Target, a helix-turn-helix transcriptional regulator from Bacilli: KSSTTTFWRNFEIFFRILKLTSTTGNPNYLSNVFKKETGEKFGDFVQNHRLEVAKKWLKETNLSVKEIAERLQYRNPQNFIRFFKKKESITPGEYRKKYL
Starting binder, an antibody Fv with heavy (H:) and light (L:) chains: VH: QVQLQESGPGLVKPSETLSLTCTVSGGSISDYVLTWIRQPPGKGLEWIGYIYGSENTKYNPSLKSRVTISVDTSKSQFSLKLSSVTAADTAVYYCATETVSDDDGTRGDEVWGHGTTVTVSS VL: DIQMTQSPSSVSASVGDRVTITCRASQGIYKYLAWYQQKPGKAPKLLIYAASSLQSGVPSRFSGSGSGTDFTLTISSLQPEDFATYYCQQTYSRTRTFGQGTKVEIK

Predicted complex (target, then binder):
Amino acid sequence: KSSTTTFWRNFEIFFRILKLTSTTGNPNYLSNVFKKETGEKFGDFVQNHRLEVAKKWLKETNLSVKEIAERLQYRNPQNFIRFFKKKESITPGEYRKKYL
Amino acid sequence: QVQLQESGPGLVKPSETLSLTCTVSGGSISDYVLTWIRQPPGKGLEWIGYIYGSENTKYNPSLKSRVTISVDTSKSQFSLKLSSVTAADTAVYYCATETVSDDDGTRGDEVWGHGTTVTVSS
Amino acid sequence: DIQMTQSPSSVSASVGDRVTITCRASQGIYKYLAWYQQKPGKAPKLLIYAASSLQSGVPSRFSGSGSGTDFTLTISSLQPEDFATYYCQQTYSRTRTFGQGTKVEIK
């Protein structure tokens, strides 16, 4: 198994913990703790890992762009497409075609 | 509307290379995922592999070491080569196409050729 | 490699019967499953894609359902032209896999 799979498992667990505590606690405190413990902003960590999972799914599966966006917890597909294009310079659909 | 026709020898000797061609008409060959499927007598369908564009191939892992799929855009054809054949490779061979979507996944193989029988016999 | 298992291997049925065929994937494939119909001596014909979407030109008596690992093809009222072999295919992975087929025969 690739180290990418283990990394996403750890990310998912951490993200779930932050969601739970943000509904009952101080979300700024949790973000600050993440920064202290890891040396990077929580927002940057989340976005970097979303991009890597998106690229893996686009390369290896036929999951639709909409389904990928939903599973990566974007509010709508257009937000995911915009983010992906900003980072990769091409749309998710164009990226998929390169690796069909 | 796209139409497909398989062609090639119906009889191949053991240990030789099976070579088939599929001619695509009624559409641009570069718009499709171009697939080969086979069916041994009395048995089910077995996916062999596909090509998209000139170089993007995916093959059935059980056949991968013996399979090459290639495209000739100028002739609107794509081809299957299967090396080192045995009697187990006797089958009806089908070519098929799937439309590529920018946003969505796959619909499966929407258009099929009529199939061509290949017998491997000593 | 994703294995697809169909059940039953064959069905004996009469015109007008409701026929149900199942397909099970060895791992989750979300909705990315296709169904094909094949009559003797003919190429397969796509009936359903994405688990439940009916291909153009396919009669509405055919329907598909399911997601994840368990999928069903239903023929609501069997017609004489529906006696055929049916195959499922996972289309989730780049390397597609067919089920072994289900033969629907006249009783």

Regulators of this family typically bind DNA through the helix-turn-helix. Residues with a prefix belong to the binder and those without one to the target; numbering runs sequentially along each chain, not by an antibody scheme. Both the structures and the binding outcomes described here are computed estimates, and none has been measured.

The site joins a loop, Thr61 to Ser64, to flanking helical residues and to the C-terminal Leu100. It mixes apolar side chains (Leu58, Leu63, Val65, Ile81, Leu100) with basic ones (Arg71, Arg96, Lys97, Lys98) and two acids (Glu60, Glu67). In the starting model, the heavy chain covers the C-terminal stretch around Lys97 and Leu100, while the light chain covers the loop. Each step below is compared with the working design, the best found up to that point.

## Step 1: H:52, L:32, L:91 and L:94

For the H:Tyr52Phe, L:Tyr32Phe, L:Thr91Val and L:Arg94Gly variant, the predicted binding affinity declines sharply, and the working design stays unchanged. In that design, H:Tyr52 packs against Lys97 and Leu100, L:Tyr32 contacts Asn62, Leu63 and Ser64, and the backbone of L:Thr91 hydrogen-bonds to Asn62. The side chain of L:Arg94 hydrogen-bonds to Asn62 and to the backbone of Leu58 and Thr61. The variant has no reliable modelled placement. One likely factor is glycine at L:94, which has no side chain to pack or hydrogen-bond.

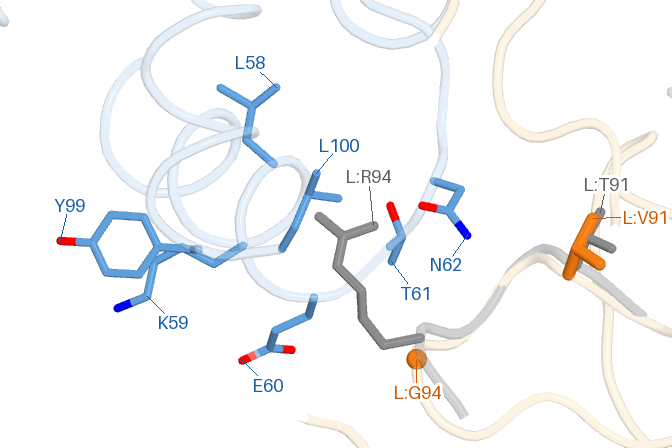
L:Arg94Gly and L:Thr91Val near Leu58, Thr61 and Asn62, with the old side chains gray, the new ones orange and the target's residues blue. The close-ups each come from a single predicted structure, whose polar contacts are dashed; the description keeps to bonds found in a majority of the models.

## Step 2: H:52, H:101 and H:103

For H:Tyr52Arg, H:Ser101Thr and H:Asp103Tyr, predicted binding to the target is much lower, so none is kept. H:Tyr52 lies against Lys97 and Leu100; H:Ser101 has no steady contact, and H:Asp103 only grazes Ser64 and Val65. The new contacts cannot be read with confidence. Arginine at H:52 probably suffers from like charge, since it would sit beside Lys97.

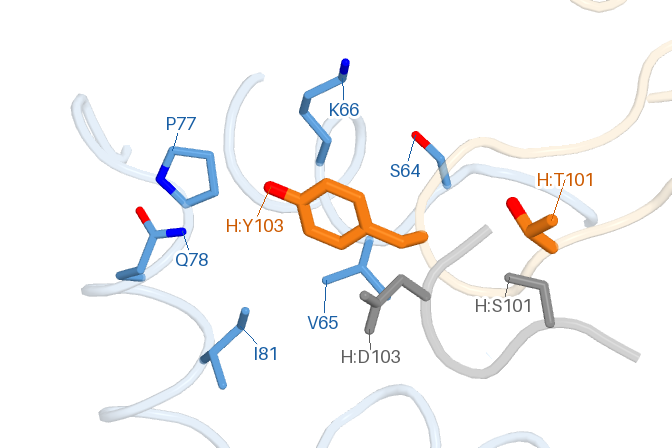
H:Asp103Tyr and H:Ser101Thr near Ser64, Val65 and Ile81.

## Step 3: H:56, H:105 and L:92

With H:Asn56Val, H:Gly105Leu and L:Tyr92Pro in place, the target is predicted to be engaged far worse than by the working design, which carries on as before. The side chain of H:Asn56 hydrogen-bonds to the backbone of Lys97 and Lys98. L:Tyr92 packs on Thr61 and Leu63 and pairs backbone to backbone with Asn62. H:Gly105 makes only marginal contact. The likely cost is lost hydrogen bonding: valine's side chain offers none, and proline lacks a backbone N–H.

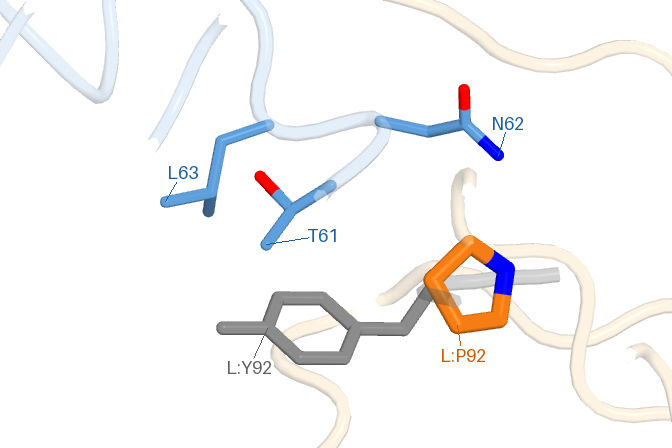
L:Tyr92Pro, laid onto the earlier pose, near Thr61, Asn62 and Leu63.

## Step 4: H:52, H:56 and L:96

The predicted outcome of H:Tyr52Trp, H:Asn56Arg and L:Arg96Lys is a loss of binding to the target, plain rather than drastic, and the working design is retained. The first two positions serve the Lys97 to Leu100 stretch, by packing and by hydrogen bonding respectively; L:Arg96 merely brushes Asn62. The model does not settle on a trustworthy arrangement. Arginine at H:56 may be repelled by Lys97 and Lys98.

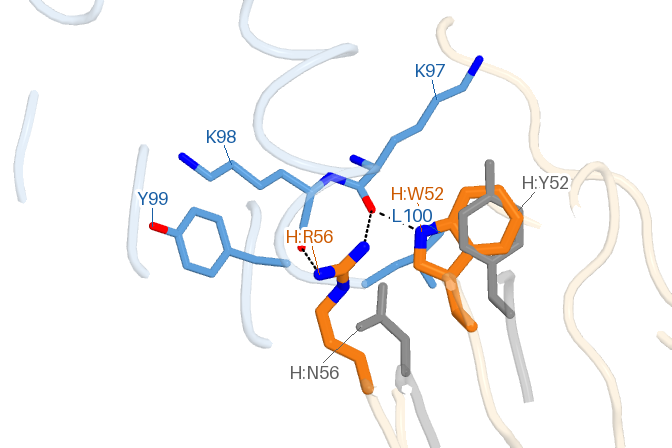
H:Asn56Arg and H:Tyr52Trp near Lys97, Lys98 and Leu100.

## Step 5: H:58 and L:94

For the H:Lys58Ala and L:Arg94Tyr variant, the predicted binding affinity declines by a large margin, and both substitutions are dropped. The side chain of H:Lys58 hydrogen-bonds to the backbone of Leu100, while L:Arg94 bonds to Asn62 and to the backbone of Leu58 and Thr61. No dependable pose shows what replaces these contacts. Alanine, at least, cannot make the side-chain hydrogen bond that lysine makes.

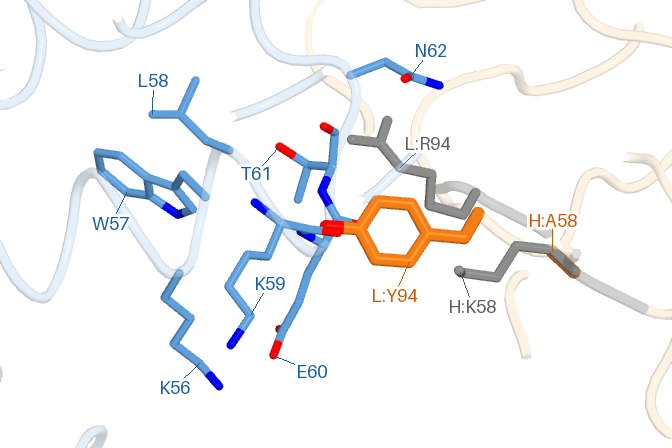
L:Arg94Tyr and H:Lys58Ala, laid onto the earlier pose, near Leu58, Thr61 and Asn62.

## Step 6: L:30 and L:92

For L:Tyr30Ser and L:Tyr92Phe, predicted binding to the target is higher, and both enter the working design. L:Tyr30 packs on Leu63 and Arg71; its serine replacement instead hydrogen-bonds to Glu67, as L:Tyr32 now does too. L:Phe92 keeps the tyrosine's packing on Thr61 and Leu63 and its backbone pairing with Asn62. The new polar contacts with Glu67 may compensate for the lost aromatic packing.

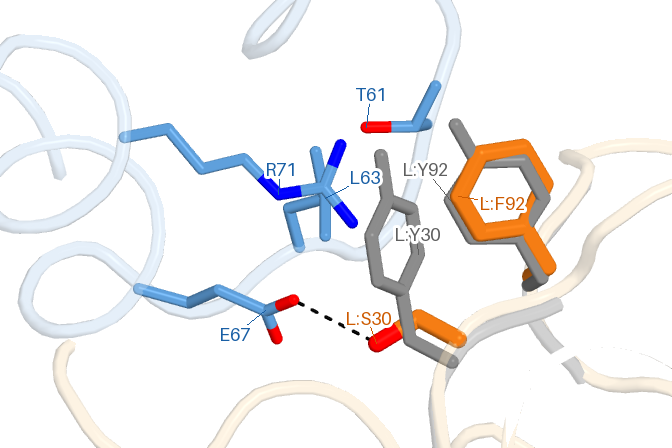
L:Tyr92Phe and L:Tyr30Ser near Thr61, Leu63, Glu67 and Arg71.

## Step 7: H:52 and H:103

With H:Tyr52Arg and H:Asp103Glu in place, the target is predicted to be engaged far worse than by the working design, which is left as it was. H:Tyr52 here packs on Leu100, and H:Asp103 has only slight contact with Ser64 and Val65. The variant's own interface is too uncertain to interpret. A positive charge at H:52 again faces a basic stretch of the target, a plausible source of repulsion.

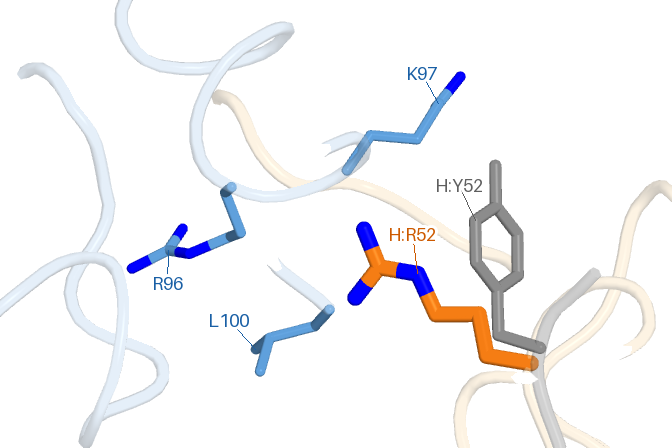
H:Tyr52Arg near Arg96, Lys97 and Leu100.

## Step 8: H:56, H:58, L:92 and L:93

The predicted outcome of H:Asn56Leu, H:Lys58Arg, L:Phe92His and L:Ser93Lys is a large loss of binding to the target, and all four are set aside. H:Asn56 and H:Lys58 hydrogen-bond to the backbone of the target's C-terminal stretch, L:Phe92 packs on Thr61 and Leu63, and L:Ser93 lies at the fringe near Glu60 and Asn62. The replacements have no settled pose. Leucine cannot supply the side-chain hydrogen bonds of H:Asn56, which may contribute.

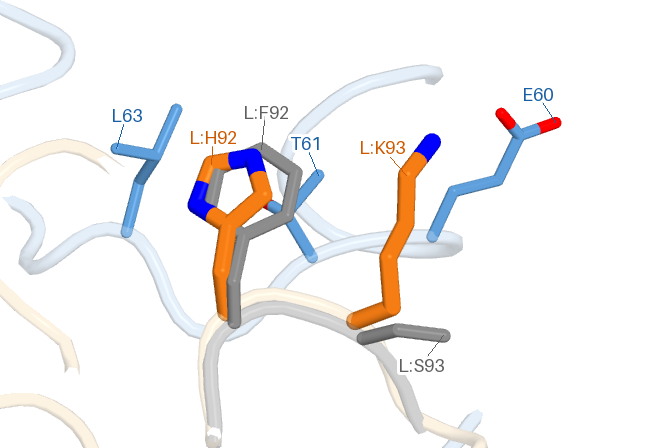
L:Phe92His and L:Ser93Lys near Glu60, Thr61 and Leu63.

## Step 9: H:106, L:32 and L:93

For the H:Thr106Ile, L:Tyr32His and L:Ser93Ile variant, the predicted binding affinity improves, and the working design takes up all three. H:Ile106 still packs on Asn62. L:His32 keeps the hydrogen bond to Glu67 and packs on Leu63 and Glu67, but gives up contact with Asn62 and the backbone of Ser64. L:Ile93 stays at the margin, near Glu60, Thr61 and Asn62. These modest changes do not clearly explain the gain.

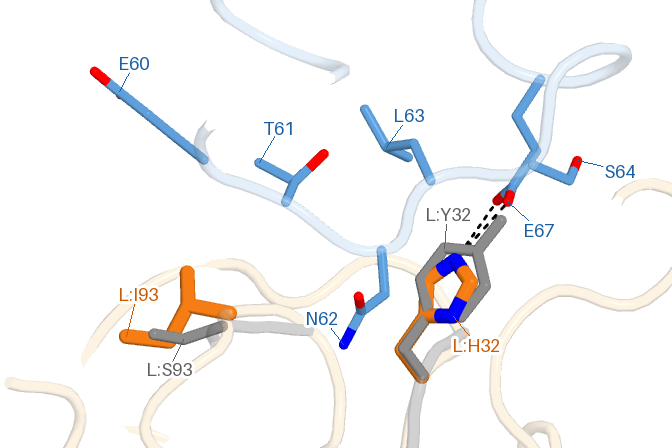
L:Tyr32His and L:Ser93Ile near Asn62, Leu63, Ser64 and Glu67.

## Step 10: H:50, H:105 and L:30

For H:Tyr50Trp, H:Gly105Trp and L:Ser30Ala, predicted binding to the target is much lower, and the working design does not change. H:Tyr50 packs on Leu100 and hydrogen-bonds to its backbone; H:Trp50 has no steady contact. H:Trp105 just reaches Glu67, and L:Ala30 loses the serine's hydrogen bond to that residue. H:Asn56 also shifts its bonding from the backbone of Lys98 to that of Leu100. The bulk of tryptophan may prevent it from fitting where H:Tyr50 sits.

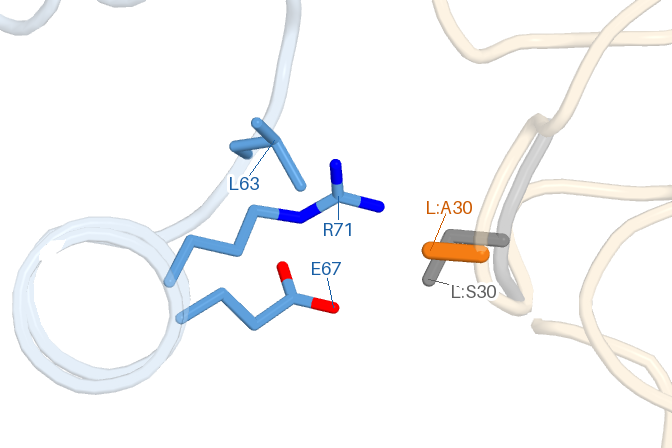
L:Ser30Ala near Leu63, Glu67 and Arg71.

## Step 11: H:103, L:30 and L:96

With H:Asp103Tyr, L:Ser30Tyr and L:Arg96Ala in place, the target is predicted to be engaged better than by the working design, which now adopts them. H:Tyr103 packs on Ile81, where aspartate only skimmed Ser64. L:Tyr30, the starting residue restored, exchanges the hydrogen bond to Glu67 for packing on Leu63 and Arg71. L:Ala96 touches nothing steadily. Added aromatic packing against Ile81 and Leu63 is a reasonable explanation, though the three changes are not separated.

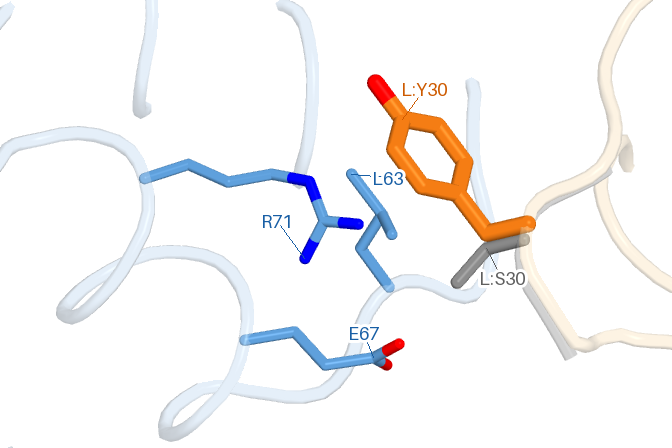
L:Ser30Tyr near Leu63, Glu67 and Arg71.

## Step 12: H:105, L:91 and L:94

The predicted outcome of H:Gly105Thr, L:Thr91Ser and L:Arg94Tyr is a large loss of binding to the target, and none is carried forward. H:Gly105 lies loosely near Arg96, Lys97 and Leu100. L:Thr91 bonds to Asn62 through its backbone, which serine could in principle still do. L:Arg94 holds its hydrogen bonds around the loop and packs on Leu100. Without a firm pose, the contacts do not show which substitution is responsible.

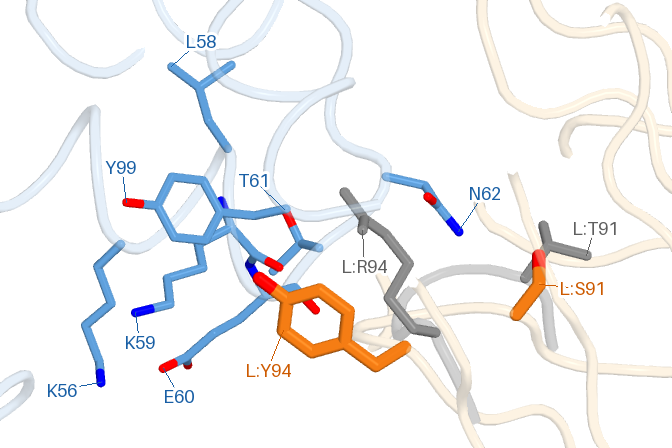
L:Arg94Tyr and L:Thr91Ser, laid onto the earlier pose, near Leu58, Thr61 and Asn62.

## Step 13: H:52, L:92 and L:94

For the H:Tyr52His, L:Phe92Tyr and L:Arg94Leu variant, the predicted binding affinity holds about steady, and the working design is kept. H:His52 still packs on Leu100 but not on Lys97. L:Tyr92 reproduces the contacts of phenylalanine. L:Leu94 loses the arginine's hydrogen bonds and packs on Glu60 and Thr61, while H:Val33 and H:Arg107 newly pack on Leu100. This extra packing may offset the lost polar contacts.

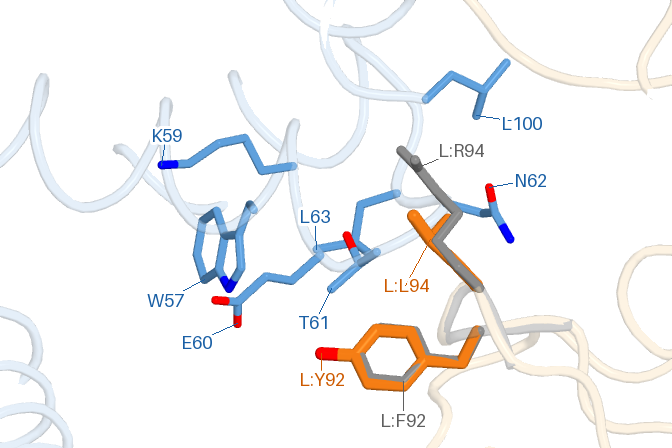
L:Arg94Leu and L:Phe92Tyr near Glu60, Thr61, Asn62 and Leu63.

## Step 14: H:98, H:107, H:109 and L:92

For H:Glu98Ser, H:Arg107Glu, H:Asp109Phe and L:Phe92Tyr, predicted binding to the target is higher, and all four join the working design. The three heavy-chain positions have no steady target contact before or after. L:Tyr92, again the starting residue, keeps the packing on Thr61 and Leu63 and the backbone pairing with Asn62. H:Tyr103 even loses its packing on Ile81. The contacts therefore do not account for the gain; any benefit from the heavy-chain changes would be indirect.

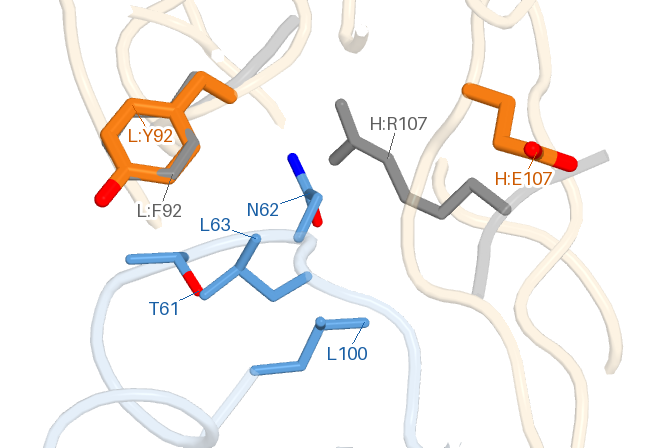
L:Phe92Tyr and H:Arg107Glu near Thr61, Asn62, Leu63 and Leu100.

## Step 15: H:52, H:105 and H:106

With H:Tyr52Leu, H:Gly105Tyr and H:Ile106Met in place, the target is predicted to be engaged far worse than by the working design, which stands. H:Tyr52 packs on Lys97 and Leu100, H:Gly105 passes close to Asn62 and Arg96, and H:Ile106 packs on Asn62 and bonds to it through its backbone. The variant's contacts remain unresolved. Tyrosine is far larger than glycine, so crowding at H:105 is a possible cause.

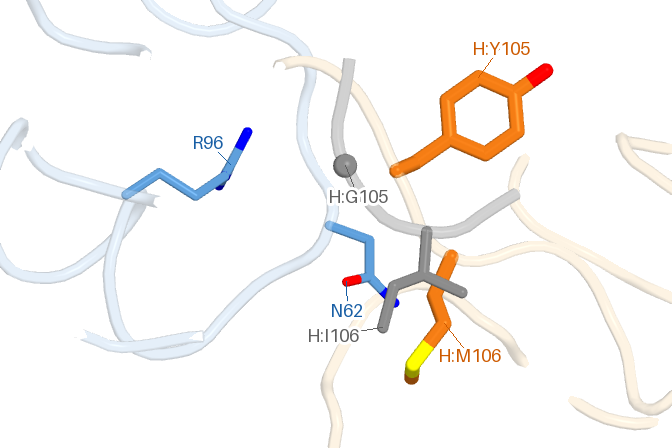
H:Gly105Tyr and H:Ile106Met near Asn62 and Arg96.

## Step 16: H:100, H:102 and L:31

The predicted outcome of H:Val100Glu, H:Asp102Asn and L:Lys31Val is a large loss of binding to the target, and the working design is unaltered. H:Val100 packs on Lys97 and Leu100, and H:Asp102 forms a salt bridge with Lys97; their replacements, like L:Val31, make no steady contact. H:Asp104 gains a salt bridge with Arg96 and a hydrogen bond to the backbone of Val65, but bonds from H:Tyr50, H:Asn56 and H:Tyr103 disappear. Neutral asparagine cannot maintain the salt bridge, which probably contributes.

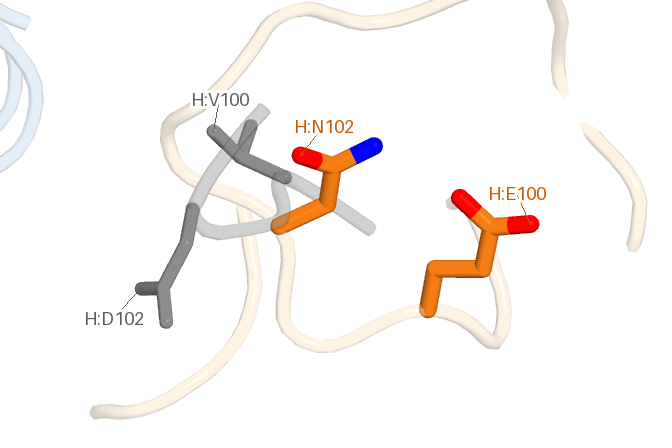
H:Asp102Asn and H:Val100Glu, with no target residue close enough to be drawn.

## Step 17: H:103 and L:92

For the H:Tyr103Pro and L:Tyr92Lys variant, the predicted binding affinity declines severely, and neither substitution is retained. Both tyrosines pair backbone to backbone with the target, H:Tyr103 with Val65 and L:Tyr92 with Asn62, and the latter also packs on Thr61 and Leu63. The altered interface cannot be modelled with confidence. Proline's missing backbone N–H may disrupt the pairing at H:103.

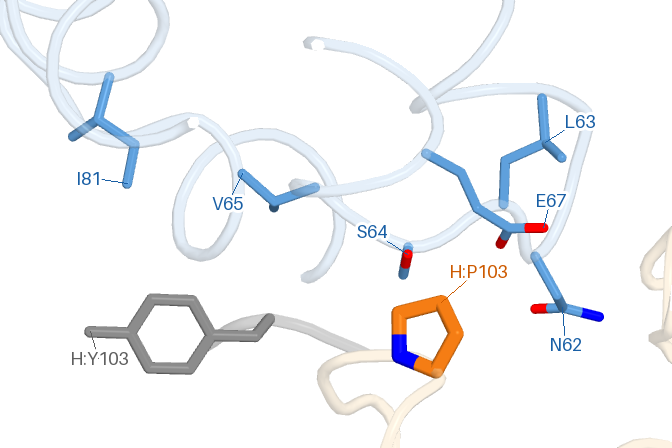
H:Tyr103Pro, laid onto the earlier pose, near Ser64, Val65 and Ile81.

## Step 18: L:30, L:91 and L:94

For L:Tyr30Trp, L:Thr91Tyr and L:Arg94Gly, predicted binding to the target is much lower, and the working design remains in place. L:Tyr30 packs on Leu63 and Arg71, L:Thr91 holds Asn62 through its backbone, and L:Arg94 bonds to Asn62 and to the backbone of Leu58, Lys59 and Thr61. What follows the change is not reliably resolved. Glycine again removes a whole side chain from L:94, a likely but unisolated cost.

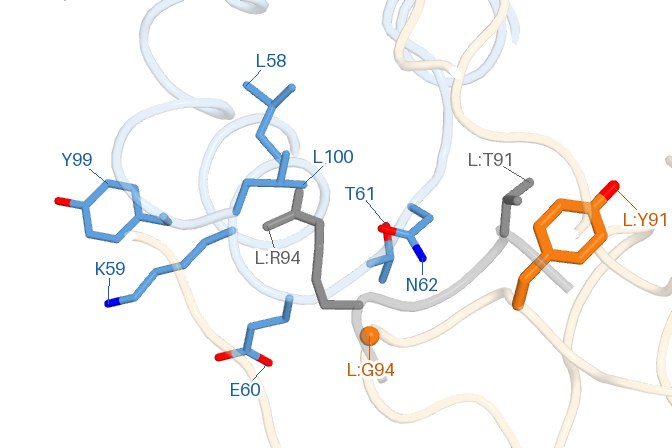
L:Arg94Gly and L:Thr91Tyr near Leu58, Thr61, Asn62 and Leu100.

## The final design

The best design overall is the one reached in step 14, predicted to bind far better than the starting antibody.

Final binder, heavy and light chains: VH: QVQLQESGPGLVKPSETLSLTCTVSGGSISDYVLTWIRQPPGKGLEWIGYIYGSENTKYNPSLKSRVTISVDTSKSQFSLKLSSVTAADTAVYYCATSTVSDYDGIEGFEVWGHGTTVTVSS VL: DIQMTQSPSSVSASVGDRVTITCRASQGIYKHLAWYQQKPGKAPKLLIYAASSLQSGVPSRFSGSGSGTDFTLTISSLQPEDFATYYCQQTYIRTATFGQGTKVEIK

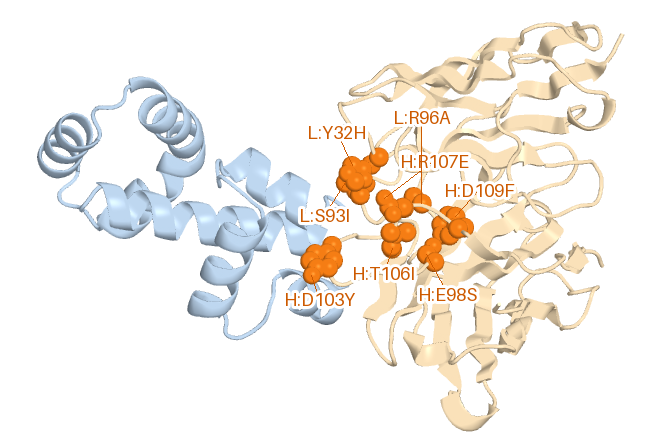
The whole final complex, with the target pale blue, the binder pale orange and the side chains that differ from the start as orange spheres.

## What this target favors in a binder

Every step combines substitutions, so these lessons are what the predictions favor, not proven effects of single residues.

Around Lys97 to Leu100, they favor side chains that pack on Leu100 and hydrogen-bond to the exposed backbone: tyrosine at H:50, asparagine at H:56 and lysine at H:58. Tyrosine suits H:52, where histidine is tolerated in one combination; arginine there, or at H:56, is best avoided beside so many basic residues. Valine at H:100 and aspartate at H:102 supply packing and a salt bridge to Lys97, though they are tested only together.

Around the Thr61 to Ser64 loop, L:92 favors an aromatic residue, tyrosine or phenylalanine, that packs on Thr61 and Leu63; proline, histidine and lysine all appear in losing combinations. Threonine at L:91 and isoleucine at H:106 hold Asn62 through their backbones. Arginine at L:94 offers many hydrogen bonds, yet leucine holds steady in one combination, while glycine and tyrosine occur only in losing ones. Near Glu67 and Arg71, L:32 accepts histidine, and L:30 works as tyrosine or serine.

Finally, it seems prudent to keep H:105 as glycine, since every larger residue tried there accompanies a large predicted loss, and to avoid proline at H:103. The gain that comes with changes at H:98, H:107 and H:109 shows that positions without target contact can still matter, for reasons the contacts leave open.